Fitting a helical minibinder to a ricin B lectin domain-containing protein

An exposed tryptophan flanked by greasy, polar and charged side chains poses a chemical problem: a binder must cover nonpolar surface while also accommodating groups that would otherwise interact with water. Such a site occurs on this target, a ricin B lectin domain-containing protein from Streptosporangiaceae. All structures and outcomes described here are a model's predictions, and none was verified by experiment.

Target sequence: MKLRQKLLAGAALLALGTLVPINTANASPLAGCSPITPQWMNFANNTPVHSSYSGSSDVIGYISTPKIIEASCISTAGNQWWKFDMGARYAYVYDGYRIPL

Starting minibinder, 77 residues: SDEDEARDAEMRDLIRRLRIFIRLARRYRERGEIDAPIRRQLRIGIRIARIAKAESAPKFHPDFSEAIDQLEELEAS

Predicted structure:
Amino acid sequence: MKLRQKLLAGAALLALGTLVPINTANASPLAGCSPITPQWMNFANNTPVHSSYSGSSDVIGYISTPKIIEASCISTAGNQWWKFDMGARYAYVYDGYRIPL
Amino acid sequence: SDEDEARDAEMRDLIRRLRIFIRLARRYRERGEIDAPIRRQLRIGIRIARIAKAESAPKFHPDFSEAIDQLEELEAS
Repeated sequence: MKLRQKLLAGAALLALGTLVPINTANASPLAGCSPITPQWMNFANNTPVHSSYSGSSDVIGYISTPKIIEASCISTAGNQWWKFDMGARYAYVYDGYRIPL
Repeated sequence: SDEDEARDAEMRDLIRRLRIFIRLARRYRERGEIDAPIRRQLRIGIRIARIAKAESAPKFHPDFSEAIDQLEELEAS
């Protein structure tokens, strides 16, 4: 068995592995942010808002009045978050704090 | 007090957001794109502004009244 044949066999195995991960990556559309038509939402008084759509991300402020939501964001854990403009930066709020308008 | 200052800041933020939504809705109207979803958000904005006006200090009332008038004009258009 010459070195060329071993390299070709190795290349074929790598090509198969590459194809499988690419296909499975397209099957997980839930995590991330999707822009939405802007809409009003309300949240419990003094609701913490975060620097990202994750409970482990920094709390950057607290809100008590309705906000205009610009995106729906799903965390890697599958939790619903809402993105809004906080002025100096975007902020993210957990859906569990949402209350009726 | 600190609580009064925080409430005033939230009222100023709400007035700012009402004004942002008014500008957005005007752009939708310029394109002929005010549809049922946008009209629903205009009606919600009107209700928010009326409740906030009733709960706010008198110094904020002119800003809320102006926002209400502008939102109602857009909703009716």

In the starting model, the binder surrounded target W40 with L14, R17, L18 and F21 from its first helix and Q41, I44 and I48 from its second. Binder E10 and D13 formed salt bridges with target K67. Each variant was made from the current lead, initially this design, and compared with it.

E10->M was a predicted gain for binding. The glutamate, in the first helix, had hydrogen-bonded to target T65 and paired with K67. Methionine gave up both interactions and rested against T65, while binder D13 and L14 also picked up T65 and binder Y28 reached target P38. Nonpolar contact with the threonine, together with these adjustments, apparently outweighed an exposed salt bridge. M10 was carried forward.

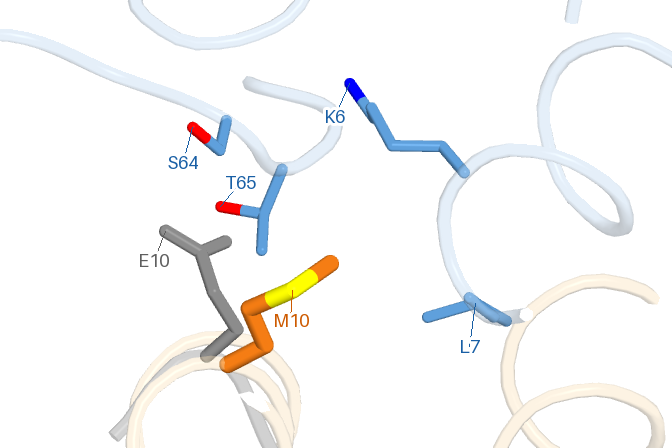
E10->M near target K6, L7, S64 and T65, with the old side chain in gray, the new one in orange and target residues in blue. Throughout, dashed lines are the polar contacts of just the one model drawn; only those that persist from model to model count as bonds in the text.

With F21->Q, predicted binding went up. The phenylalanine, also in the first helix, had lain against target W40 and I68. Glutamine kept both contacts and added a hydrogen bond to W40, a plausible source of the gain, since an amide can give tryptophan a polar partner while its methylenes still cover surface. Nearby, binder I20 moved from target I68 to D85, and binder L24 gained E70. Q21 joined the current lead.

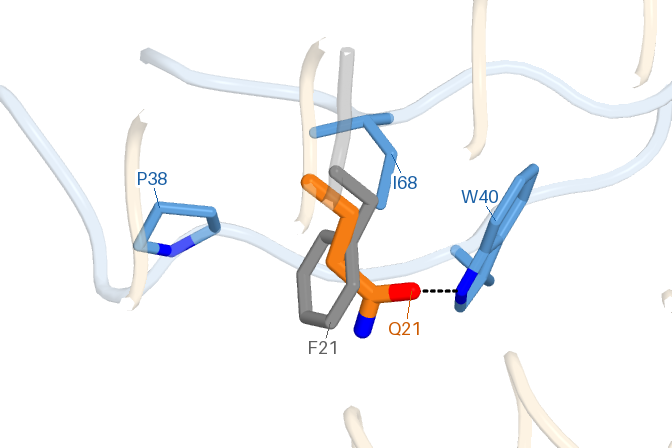
F21->Q beside target P38, W40 and I68.

The binder bearing L24->E was modelled to engage the target far less tightly than the current lead. Leucine had bridged target P38 and E70, whereas glutamate retained only P38. A carboxylate is a poor cover for proline and may have been repelled by E70. A new salt bridge from binder R16 to target D85 did not compensate, and L24 stayed.

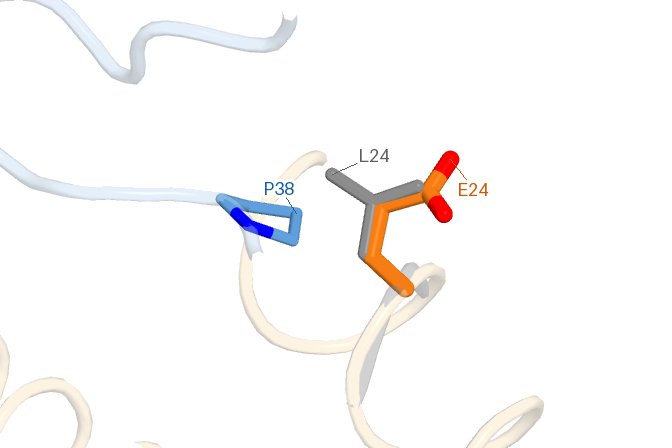
L24->E beside target P38.

I20->N was a predicted loss for binding. Isoleucine had leaned on target D85, but asparagine only grazed I68, E70 and D85. Even beside an acidic residue, nonpolar bulk seemed more useful than a short amide that found no hydrogen bond. I20 was retained.

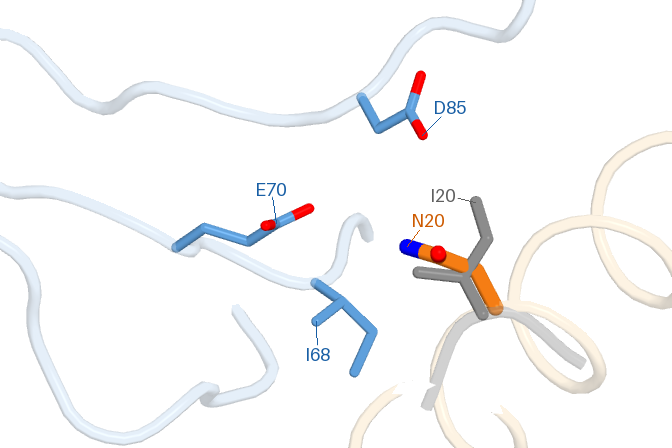
I20->N near target I68, E70 and D85.

With Q41->N, computed binding fell sharply. This glutamine in the second helix had touched target Q39 and hydrogen-bonded to the backbone of W40. Asparagine did the same and added a bond to the backbone of P38, so the contacts did not explain the result. An extra hydrogen bond was no guarantee of improvement, and Q41 stayed.

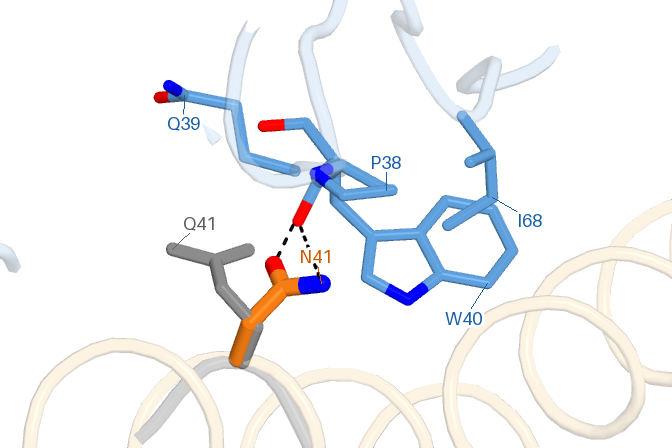
Q41->N near target P38, Q39, W40 and I68.

The binder bearing L14->K was predicted to hold the target far less tightly than the current lead. Its leucine had sat against target T65, while lysine found no lasting partner. The binder shifted, losing the contacts of its M10 and D13 with T65 and of its R17 with K67. A flexible cation probably suited this spot near target K67 poorly. The leucine was kept.

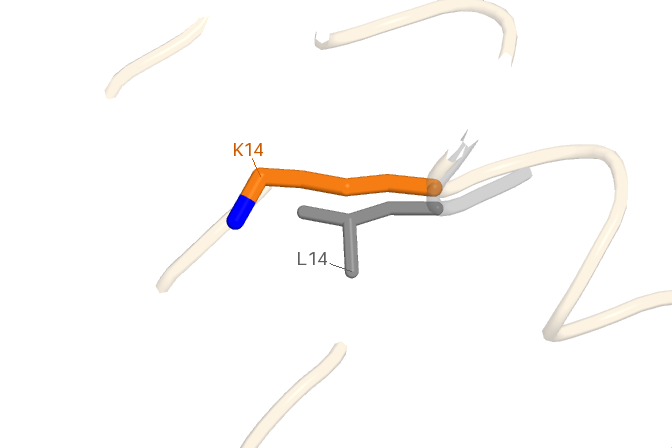
L14->K on the binder, with no target residue close enough to be drawn.

L24->N was a large predicted loss for binding. Where leucine had spanned target P38 and E70, asparagine merely brushed P38. Binder I20 also lost D85, and Q21 lost I68. Since a neutral amide fared poorly too, charge repulsion alone seemed insufficient to explain the trouble at position 24, and loss of nonpolar coverage was the likelier common cause. The current lead stood.

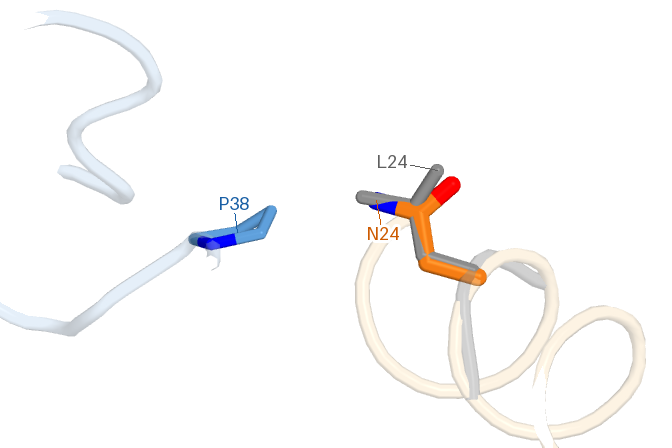
L24->N beside target P38.

With Q21->W/L24->F, expected binding dropped steeply. Tryptophan touched target P38, W40 and I68 but lacked the glutamine's hydrogen bond to W40. Phenylalanine kept the leucine's partners, P38 and E70, and added I68. The lost bond or crowding between large rings might have been responsible, but neither mutation was tested alone. Both were discarded.

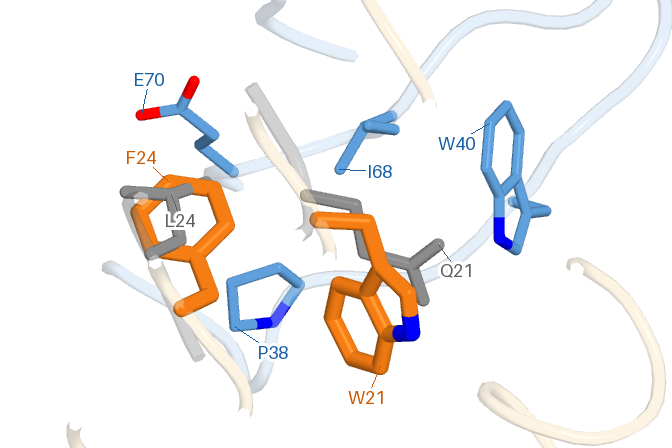
Q21->W/L24->F near target P38, W40, I68 and E70.

The binder bearing I20->T/I44->E was computed to engage the target much more weakly than the current lead. Threonine lost the isoleucine's contact with target D85 and scarcely reached I68. In the second helix, I44 had covered target W40 and L101, and glutamate kept only L101. Both mutations made nonpolar contact positions more polar, but their shares of the loss could not be separated. Neither was kept.

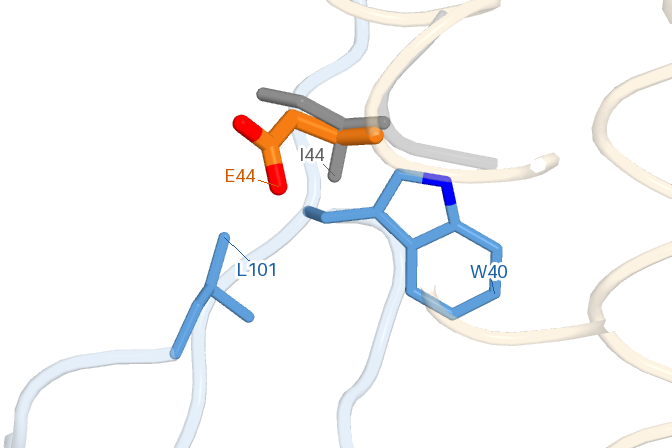
I44->E beside target W40 and L101.

Q41->L was a large loss for predicted binding. Leucine lay against target P38, Q39 and W40 but could not make the glutamine's hydrogen bond to the W40 backbone. Binder I20, L24 and I44 also lost contacts. Taken with the asparagine variant, this suggested that position 41 needed glutamine's length as well as its amide. Q41 remained.

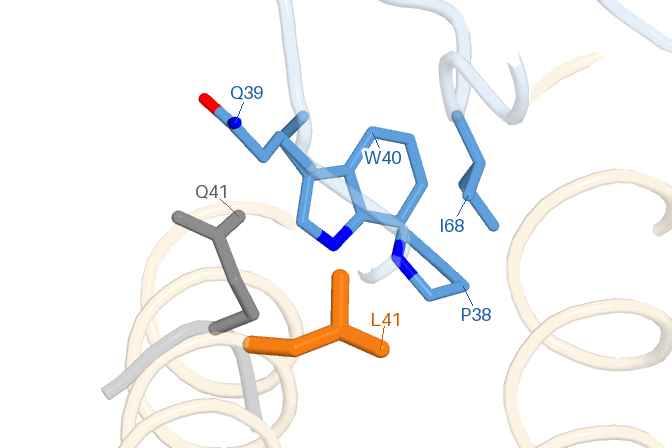
Q41->L near target P38, Q39, W40 and I68.

With L14->Q/I44->L, modelled binding went down markedly. Binder L14 had touched target T65, and I44 had touched W40 and L101, but neither replacement held a persistent contact. The binder settled differently and its M10 left T65. The movement recalled the lysine variant at position 14, although this pair alone could not assign the cause. The current lead was unchanged.

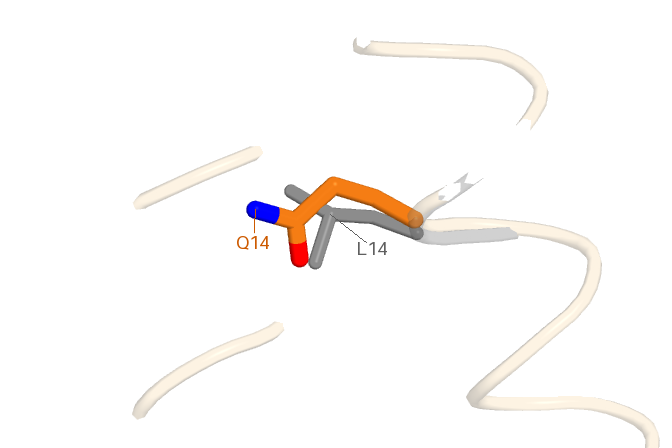
L14->Q on the binder, with no target residue close enough to be drawn.

The binder bearing R17->Q/S56->A was predicted to engage the target more tightly than the current lead. Arginine had lain against target W40 and K67 and hydrogen-bonded to the backbone of D85, with its positive charge close to that of K67. Glutamine preserved those contacts, removed the like-charge pairing and added a hydrogen bond to the backbone of I68. Binder I20 regained I68, while D13 lost its bonds to T65 and K67. Position 56, in a loop, had no regular target partner as either serine or alanine. Q17 was thus the more plausible contributor, though it was not isolated. Both mutations were carried forward.

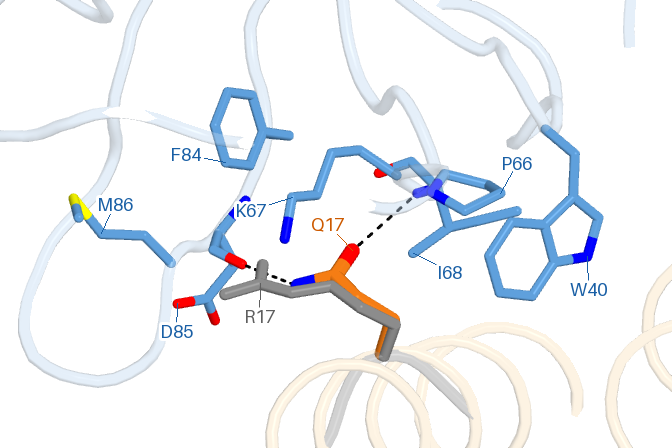
R17->Q among target W40, P66, K67, I68, F84, D85 and M86.

I44->L was binding-neutral in the prediction. In the current lead, isoleucine touched target L14 and W40, and leucine exchanged these for target L101. Either aliphatic side chain seemed able to find nonpolar surface here. This cast suspicion on L14->Q in the earlier pair, although that variant had come from a different lead. I44 was kept.

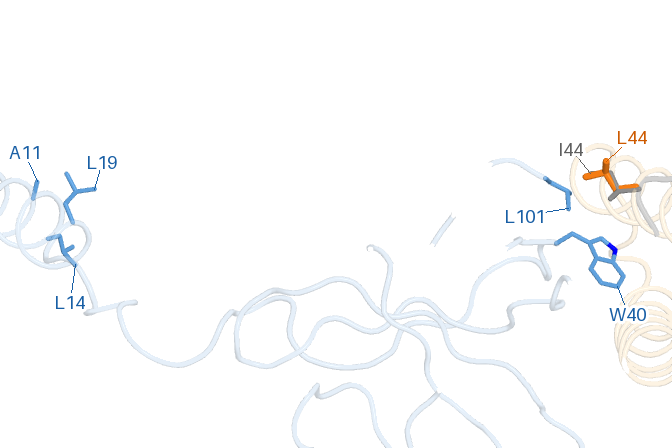
I44->L near target A11, L14, L19, W40 and L101.

With E55->K, predicted binding stayed put. The glutamate, in the second helix, had touched L3 and K6 in the target's N-terminal helix and formed a salt bridge with K6. Lysine lost these contacts at no evident cost, suggesting that the ion pair contributed little. The mutation was not adopted.

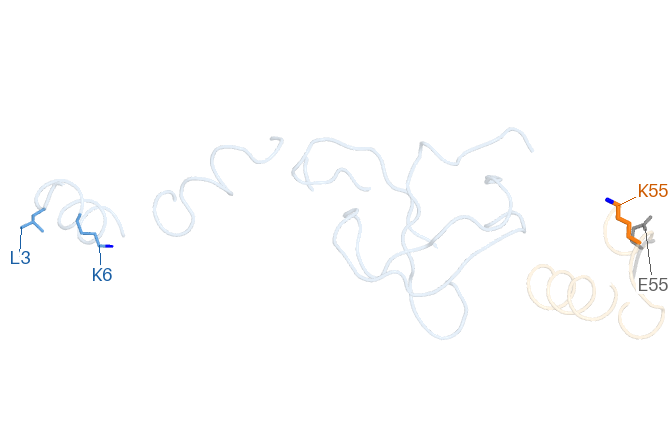
E55->K near target L3 and K6.

The binder bearing M11->A was expected to bind about as tightly as the current lead. Methionine, in the first helix, had reached target L3, and alanine did not. Binder L14 gained target P66, while binder R23 lost a salt bridge with D85. The L3 contact appeared dispensable, but with no gain from removing it, M11 stayed.

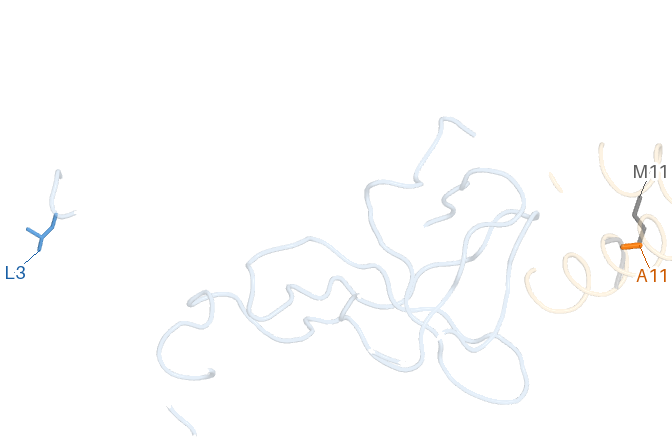
M11->A near target L3.

R47->S was neutral for computed binding. Arginine had extended from the second helix onto target G10 and L14, and the short serine made no sustained contact. This again suggested that individual contacts with the target's N-terminal helix mattered little. R47 was retained.

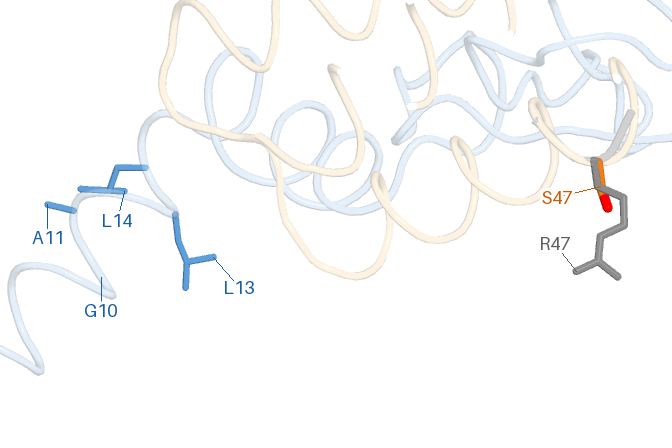
R47->S near target G10, A11, L13 and L14.

With L14->H, modelled binding held about level. Binder L14 now touched target L7 and T65, and histidine kept T65, while binder I44 regained target L101. Unlike lysine and glutamine in the earlier lead, this polar residue stayed against the threonine. Maintaining that contact may therefore have mattered more than strict hydrophobicity. The leucine remained in the current lead.

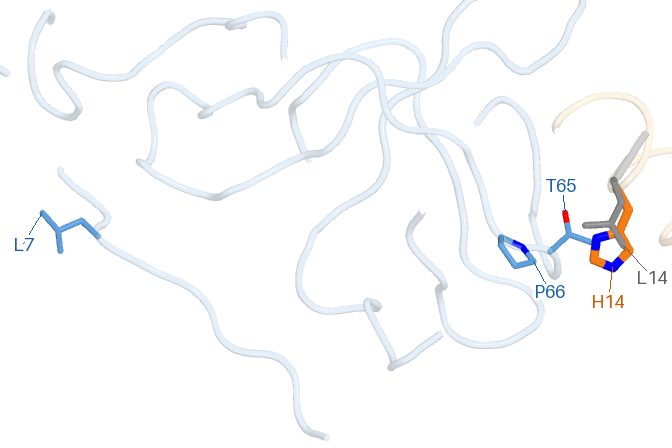
Binder L14->H near target L7, T65 and P66.

The binder bearing E55->G was predicted to engage the target about as tightly as the current lead. Removing the side chain eliminated the contact with target L3 and the salt bridge with K6. Even glycine, which generally destabilizes helices, seemed tolerable here. It was not carried forward.

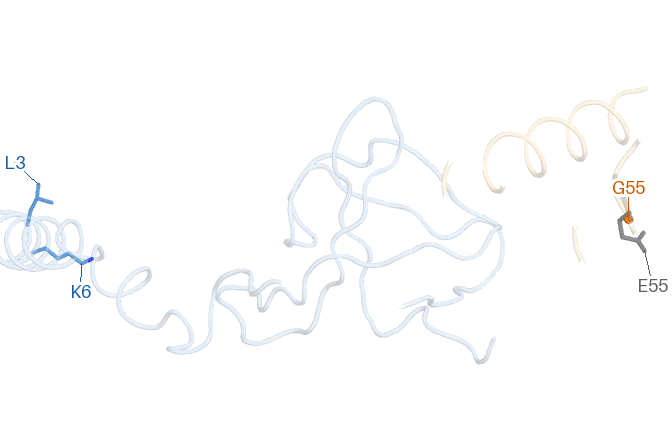
E55->G near target L3 and K6.

E55->R was binding-neutral in the model. Arginine, too, gave up the glutamate's contacts with target L3 and K6. Elsewhere, binder I44 gained L101 and binder R23 lost its salt bridge with D85. Position 55 appeared indifferent to charge reversal, perhaps because a long side chain could turn toward solvent. E55 stayed.

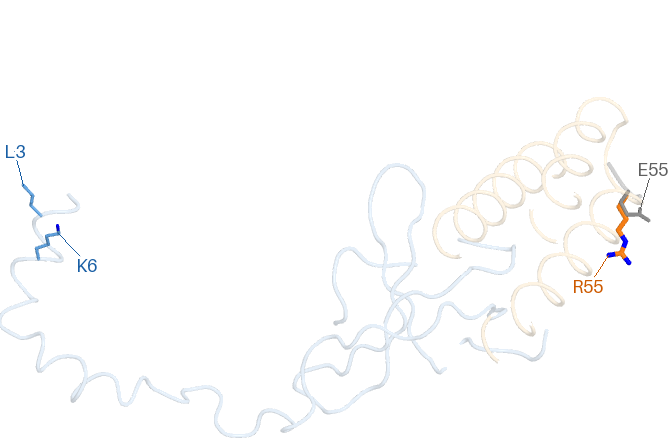
E55->R near target L3 and K6.

The best design overall carried E10->M/R17->Q/F21->Q/S56->A. It was predicted to bind far better than the starting design, and its interface was modelled with confidence.

Final sequence: SDEDEARDAMMRDLIRQLRIQIRLARRYRERGEIDAPIRRQLRIGIRIARIAKAEAAPKFHPDFSEAIDQLEELEAS

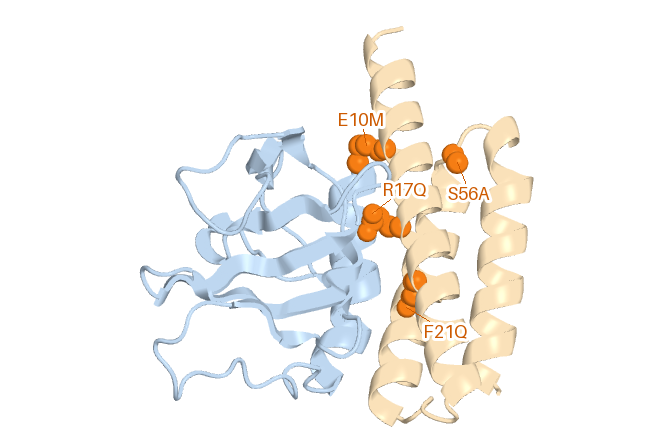
The final complex, with the target in pale blue, the binder in pale orange and side chains that differ from the start as orange spheres.

The predictions favored a binder centered on target W40 and its neighbors P38, Q39 and I68, with glutamines at binder positions 17, 21 and 41. These combined surface contact with hydrogen bonds: Q17 to the backbone of I68 and D85, Q21 to W40, and Q41 to the W40 backbone. Around them, the predictions favored aliphatic side chains, namely I20 against I68 and D85, L24 across P38 and E70, and isoleucine or leucine at 44. Binder L18 and I48 also covered W40 but were never varied. At target T65, methionine was preferred to glutamate at binder position 10, and leucine or histidine served at 14.

The predictions argued against small polar residues at binder position 20, glutamate or asparagine at 24, asparagine or leucine at 41, and the paired aromatic mutations at 21 and 24. They also suggested avoiding positive charge near target K67 and side chains at 14 that abandoned T65. Binder positions 11, 47 and 55, which faced the target's N-terminal helix, tolerated every substitution tried and appeared to offer the most freedom.